The surface that this nanobody covered was made of helical stretches and the short loops beside them, with exposed hydrophobic side chains, free backbone groups and a few charges. It belonged to a bacterial protein with a cro/C1-type helix-turn-helix domain. Every structure and binding outcome here was predicted by computation, and none came from an assay.

The target had this sequence: MIRIPTHRTPTHPGEMLLEEFLKPMGISQRELANAIKVPYQRINEIINGKRGITPSTALRLAKAFGVSSDFWMNVQLRWDLYFAKKAETAALDAIQPLPQAHMATNPMEAQH

The nanobody binder started as: QVQLVETGGGLVQAGGSLRLSCAASGNISSFNMVGWYRQAPGKQRELVAAITADGVEFYADSVQGRFTISRDNAKNAVYLQMNSLTPEDTAVYFCNAIRFPGFWSVKLKHYWGQGTQVTVSS

Here is the predicted structure of the unmutated complex.
């Protein structure tokens, strides 16, 4: 019997921005847009899930909130990978591992 | 842990100015953001201004252009210059610092001063 892990849809970067940053800090979308010097519409579209976070926007948000740019890019990456994997399951299942599958691996998975 | 102590509050006539100061017991550059919130009687606490370690400034729409936030890392202090005050600016002003607990946590942690009263008379 194969155990299939349960996955939840990851948090969209816009939901992360709104629910975990703007609301707890008491900052509006317009105030954020002013602070990071982008058009209001860009922030609104990110919040509404219609726009992803680019490296440029991630750098601006990282500066504005004092977190690494890696944080925002990782949130976007999880979103993009989840939907890419979901859309391409059959194509990905057809791919065989390359010769590096001969590299020693261990049960600890610690070699990421 | 950090202690934040506000000074500079008081009574001022409409159109006047005040400068609030906040002294921190800890290193303010270790926080993601430091700044000021205010609470008027019967209202929710609201952001006034904040500044990041990298110098990015946030202002509430209601204070944009009238208030200026600054920080002095050497003195471990945060300042709020308030100009063109109106009675609507009457509130208790709280110094605030924000730290994210880590890379995997999305919960903000607020650190609060005890507040200083600002009263703007007509």

We number each chain sequentially, without an antibody scheme. At the start, the binder's CDR2 lay against the target's I27, L32, A35, K63 and A64, while CDR3 reached across M16, E20, F21, P24, M25, V67 and F71. Replacements are always in the binder, and each variant was compared with the template, meaning the best design up to that point.

We begin with E57S+F100L. E57, in CDR2, grazed the target's A35, and F100, in CDR3, packed against F21 and V67. Predicted binding dropped sharply. The model could not place the variant reliably. Leucine may have filled the ring's space poorly, though E57S could also have contributed.

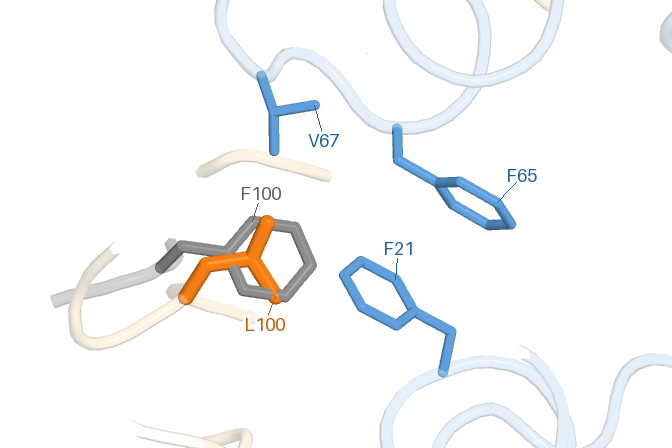
F100L is shown beside the target's F21, F65 and V67, with the old side chain gray, the new one orange and the target blue. In every panel, a dashed line is a polar contact in that particular model; the description keeps to bonds found in a majority of the models.

F103H+W104S changed two CDR3 aromatics. F103 had no steady contact, and W104 only brushed the target's R78. The pair was predicted to make the nanobody bind better, and this became the template. H103 just reached the target's S68, while S104 held no lasting contact. Shedding underused hydrophobic bulk may have helped, but the contacts explained little.

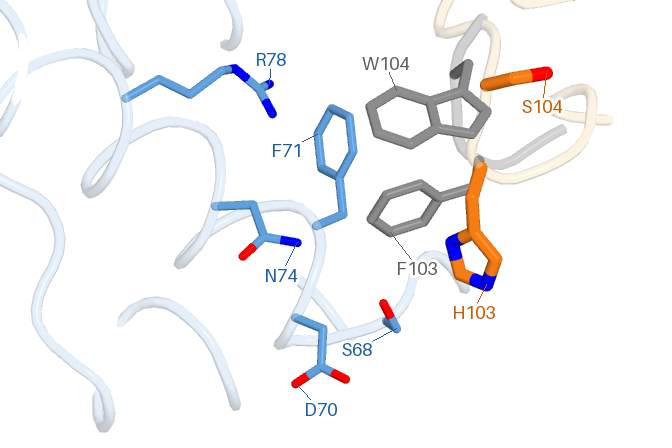
F103H+W104S is shown with the target's S68, D70, F71, N74 and R78.

Next came F100R+V106P. In this template F100 lay against the target's F21, M25, F65 and V67, and V106 against M16 and E20. Modelled binding was far down on the template. No dependable complex emerged. Adding a charge at a hydrophobic patch while stiffening the loop was perhaps more than this version of CDR3 could accommodate.

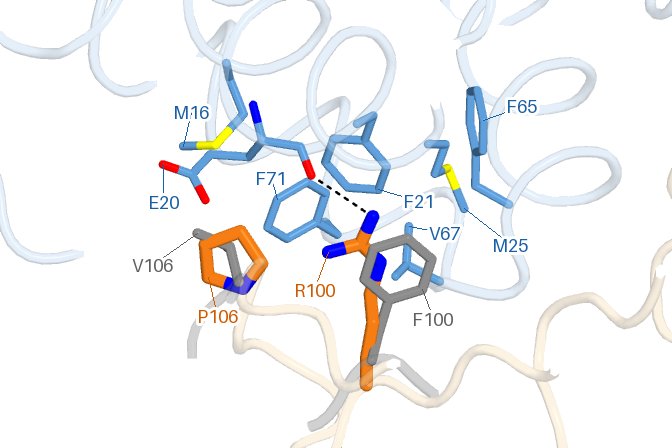
F100R+V106P is shown near the target's M16, E20, F21, M25, F65, V67 and F71.

V106M+K107Y altered that same valine, over the target's M16 and E20, and a lysine that formed a salt bridge with E20. The expected effect on affinity was detrimental. M106 packed against E20, F21 and F71, while Y107 found no stable partner. The shifted packing or the lost bridge might have been responsible; the pair could not tell us which.

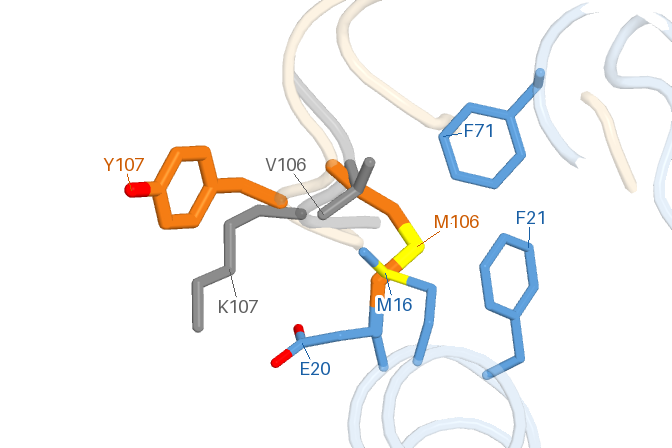
V106M+K107Y is shown with the target's M16, E20, F21 and F71.

F100R+V106P+K107G replaced the ring on the target's F21 patch, the valine on M16 and E20, and the lysine paired with E20. Binding fell steeply, according to the model. The binder's position was again uncertain, so any flexibility from glycine apparently did not offset the other two replacements.

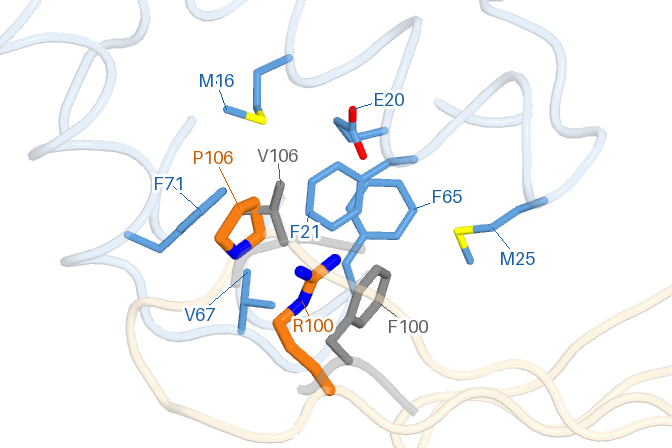
F100R+V106P is shown against the target's M16, E20, F21, M25, F65, V67 and F71.

In CDR2, F58L+Y59K changed a ring that packed on the target's I27, L32 and A35, and a tyrosine that skimmed E31. This left the nanobody predicted to bind about as before, and the template stayed. L58 kept only the A35 packing, and K59 still skimmed E31. A smaller hydrophobic residue seemed tolerable at 58, at least beside this lysine.

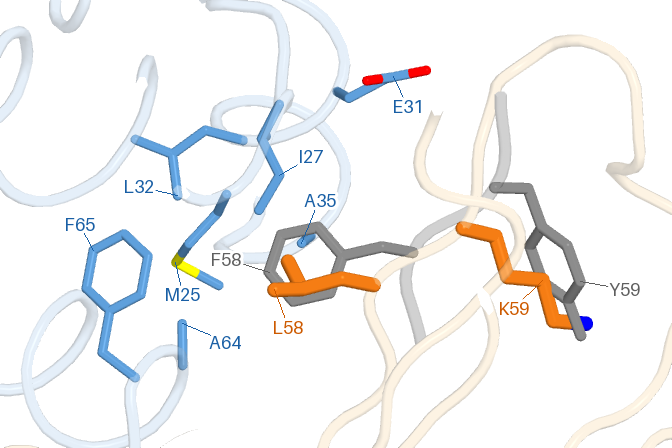
F58L+Y59K is shown with the target's M25, I27, E31, L32, A35, A64 and F65.

K107G+L108I involved the salt bridge to the target's E20 and a leucine resting on P24 and M25. Computed binding was flat against the template, which was retained. I108 preserved both contacts, while G107 hardly reached E20. The bridge thus looked dispensable, as exposed ion pairs often are.

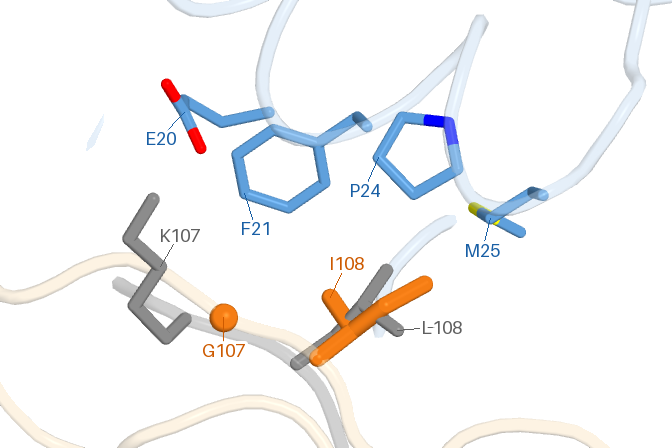
K107G+L108I is shown beside the target's E20, F21, P24 and M25.

In V56D+Y59Q, the original valine sat among the target's A35, K63 and A64, and the tyrosine lightly touched E31. The predicted effect on affinity was strongly detrimental. No trustworthy pose was found. Pressing a carboxylate against two alanines would strip away its water, a plausible cost even with K63 nearby, although V56D was not tested alone.

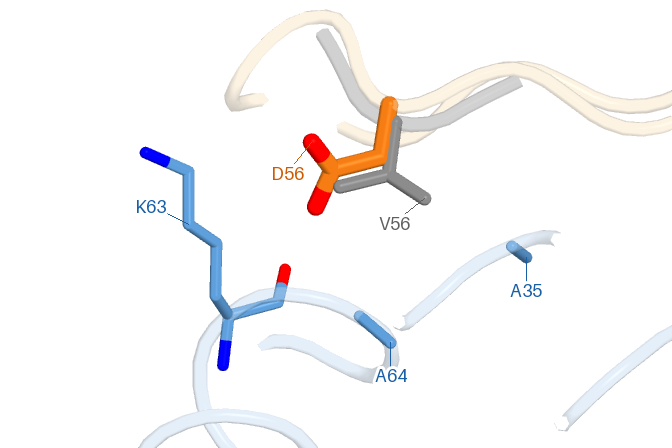
V56D is overlaid on the template's pose, by the target's A35, K63 and A64.

N32Y+Y59N replaced a CDR1 asparagine hydrogen-bonded to the backbone of the target's F65 and G66, along with the tyrosine near E31. In the model, binding dropped a long way. Y32 merely grazed G66, and N59 grazed E31. Tyrosine was probably too bulky to reproduce those short backbone bonds, though N59 may have shared the blame.

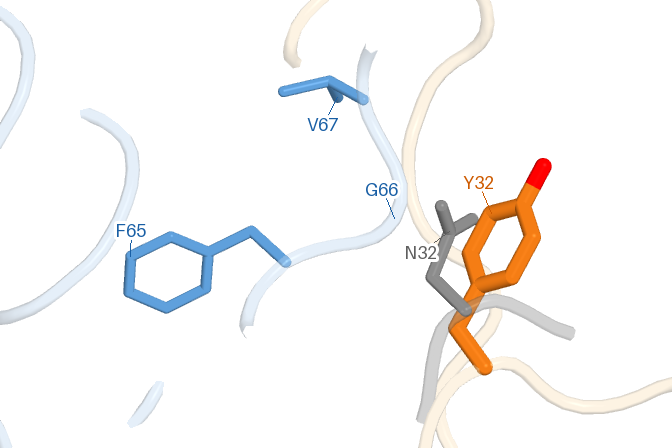
N32Y is shown with the target's F65, G66 and V67.

F58Y+I98L changed the ring on the target's I27, L32 and A35, and a CDR3 isoleucine on M25. These replacements were expected to make the nanobody bind far worse. The model settled on no clear arrangement. Both look conservative, but a hydroxyl or a shifted branch can upset close hydrophobic packing.

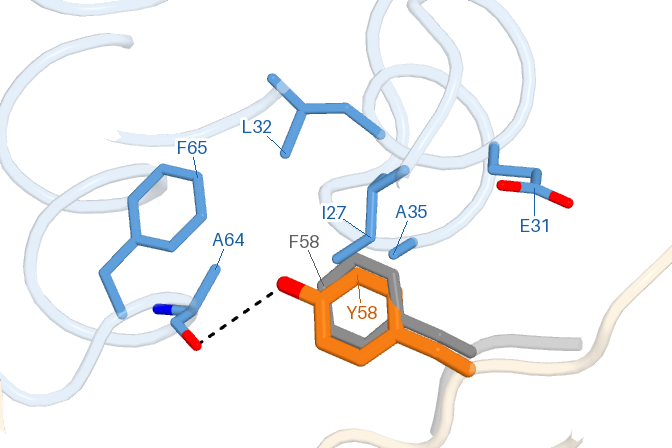
F58Y is shown among the target's I27, E31, L32, A35, A64 and F65.

F58Y+H103S combined the same change over the target's I27, L32 and A35 with replacement of the histidine that brushed S68. Predicted binding was well below the template's. The pose was again unreliable. With F58Y common to both variants, suspicion fell on its hydroxyl, which may have lacked room or a partner in that nonpolar site.

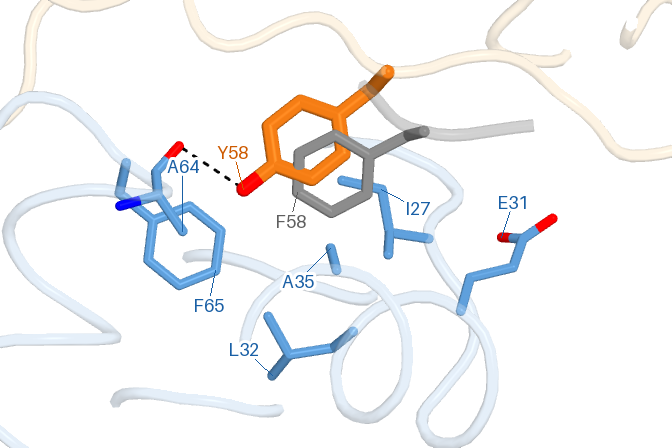
F58Y is shown facing the target's I27, E31, L32, A35, A64 and F65.

F100R+K107G replaced the ring on the target's F21, M25, F65 and V67, and the lysine bridging to E20. The computed effect on affinity was severely detrimental. The complex could not be modelled with confidence. Since K107G had been tolerated alongside L108I, arginine at 100 was the likelier difficulty in this template.

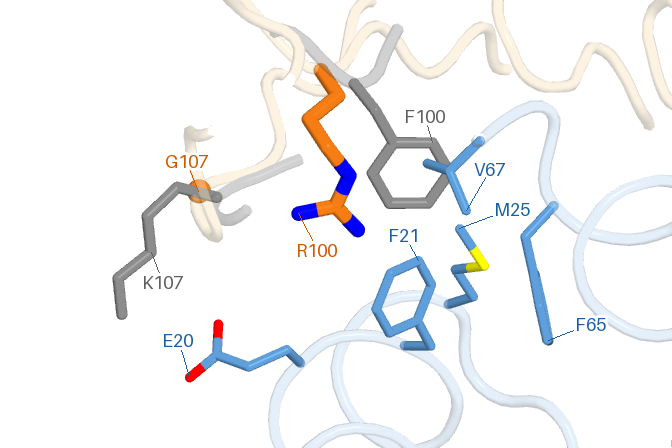
F100R+K107G is shown with the target's E20, F21, M25, F65 and V67.

F31I+T52S+V106P touched all three CDRs. F31 had no steady contact, T52 packed on the target's A64, and V106 on M16 and E20. Binding rose, by the model's estimate, and this became the template. S52 kept A64 and added a hydrogen bond to the K63 backbone, while I31 remained unengaged and P106 only grazed E20. The binder's F58 gained A64, though N32 lost its bond to F65 and L108 lost M25. Smaller serine may have let CDR2 settle closer, but no replacement could be credited alone. Proline at 106 was evidently acceptable here.

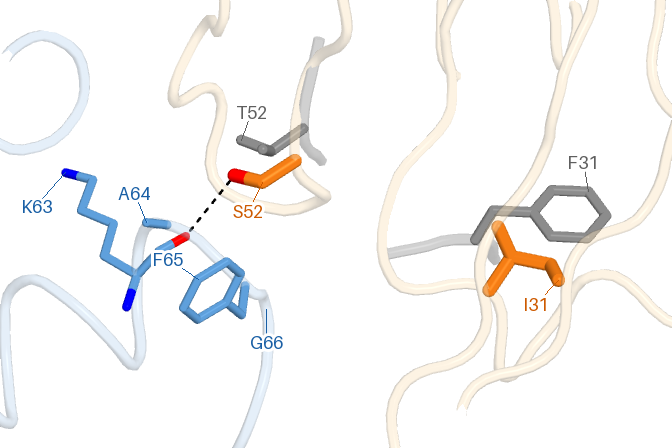
F31I+T52S is shown near the target's K63, A64, F65 and G66.

Then came V56D+F58Y+L108I. V56 packed on the target's A35, K63 and A64; F58 on I27, L32, A35, A64 and F65; and L108 on P24. The trio was predicted to make the nanobody bind much worse. It yielded no convincing pose. L108I had been tolerated earlier, so the polar groups entering CDR2's hydrophobic contact were the likelier cause.

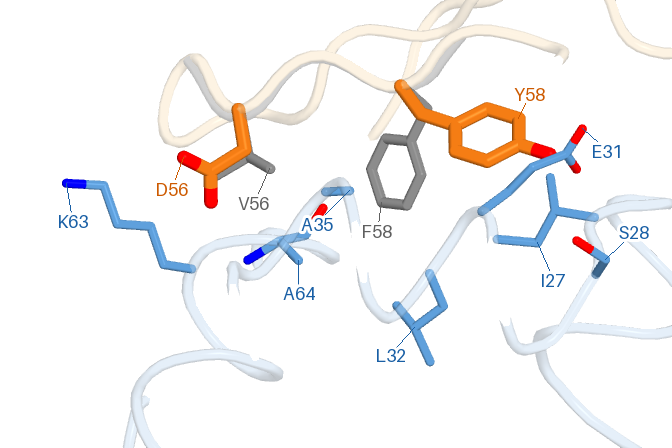
V56D+F58Y is overlaid on the template's pose, with the target's I27, S28, E31, L32, A35, K63 and A64.

F100R+H103R replaced a ring now lying on the target's F21, M25 and F65, and a histidine with no steady contact. Modelled binding was up on the template, and this variant took its place. R100 still packed on F21 and hydrogen-bonded to the F65 backbone. R103 bonded to the G66 backbone, packed on V67 and S68, and used its own backbone to bond with S68. The binder's P106 now packed on M16, E20 and F21, while L47 lost I27, P101 lost F21, and D61 lost its bond to E31.

Arginine can pack with its long stem and donate hydrogen bonds from its tip, which suits exposed backbone beside a hydrophobic patch. Given the earlier results with F100R, its fit probably depended on R103, on the template's intervening replacements, or on both.

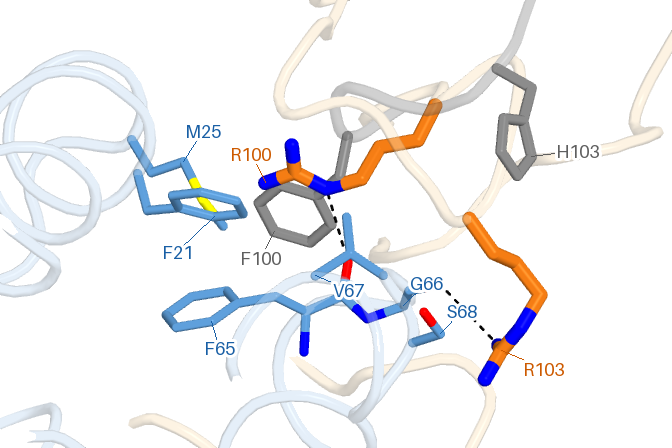
F100R+H103R is shown with the old binder overlaid on the new pose, by the target's F21, M25, F65, G66, V67 and S68.

Y59H+R100F changed the tyrosine skimming the target's E31 and the arginine engaging F21 and F65. The effect on predicted affinity was detrimental. H59 still skimmed E31, and F100 packed on F21, M25 and F65. The binder's N32, L47 and D61 regained contacts, but I98 lost M25 and R103 lost G66 and V67. This suggested that the arginines worked together, although Y59H changed too.

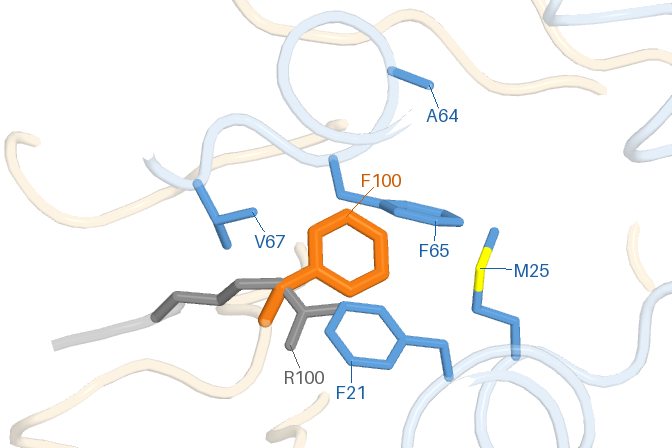
R100F is shown with the old binder overlaid on the new pose, by the target's F21, M25, A64, F65 and V67.

F58N+R103M replaced the ring on the target's I27, L32, A35, A64 and F65, and the arginine running along G66, V67 and S68. Computed binding plunged. No pose was credible. Asparagine offers little hydrophobic surface and methionine lacks arginine's donors, so either could have weakened an anchor.

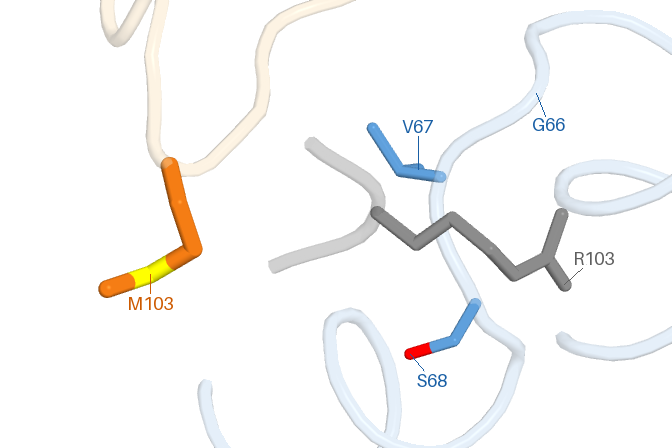
R103M is overlaid on the template's pose, beside the target's G66, V67 and S68.

D54N+R100Y changed a CDR2 aspartate resting on the target's K63 and the arginine at F21 and F65. The pair made the nanobody bind far worse in the prediction. N54 kept K63 and bonded to its backbone, and Y100 packed on F21 and V67. The binder's N32, M33 and D61 gained contacts, but R103 lost G66, V67 and its backbone-to-backbone bond with S68. Once more, an aromatic at 100 seemed to unsettle R103, though losing the negative charge near K63 may also have mattered.

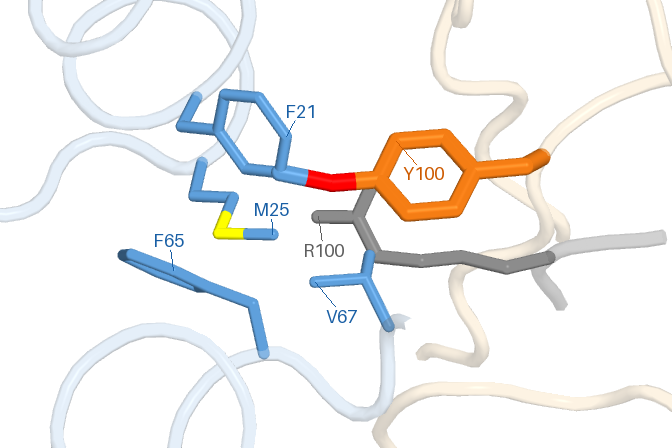
R100Y is shown with the target's F21, M25, F65 and V67.

The best design overall was the template carrying both arginines. It differed from the start by F31I+T52S+F100R+F103R+W104S+V106P, and was predicted to bind far better, with a confidently modelled interface.

Its sequence was: QVQLVETGGGLVQAGGSLRLSCAASGNISSINMVGWYRQAPGKQRELVAAISADGVEFYADSVQGRFTISRDNAKNAVYLQMNSLTPEDTAVYFCNAIRRPGRSSPKLKHYWGQGTQVTVSS

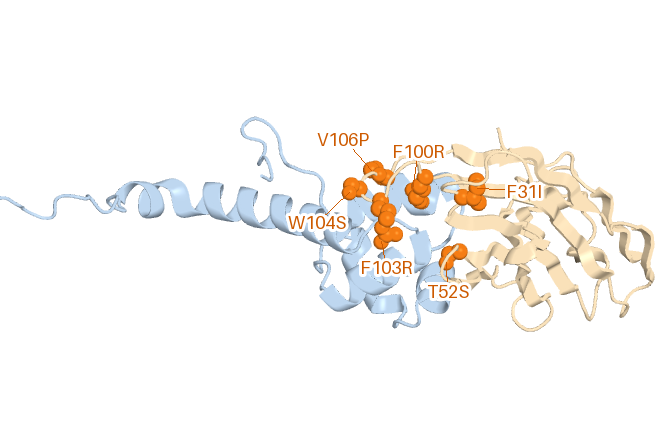
The whole final complex is shown with the target pale blue, the binder pale orange and the side chains that differ from the start as orange spheres.

So what did this target want? The predictions favored nonpolar side chains at binder positions 56 and 58: valine against the target's A35 and A64, and phenylalanine, or perhaps leucine, by I27 and L32. The target's M25 was surrounded by the binder's M33, Y37, I98 and L108, with Y37 and H110 bonding to the backbone of M25 and P24, respectively.

They also favored hydrogen bonds to the target's backbone from K63 to S68, supplied by a small serine at binder position 52 and by arginines at 100 and 103, with proline at 106 lying over the target's M16, E20, F21 and F71. The salt bridge from the binder's K107 appeared optional.

The choices to avoid, all inferred from combined replacements, were aspartate at 56, tyrosine or asparagine at 58, tyrosine at 32, and an aromatic at 100 once R103 was present. Arginine at 100 was favored only in the later template, alongside R103, so the two are best carried together.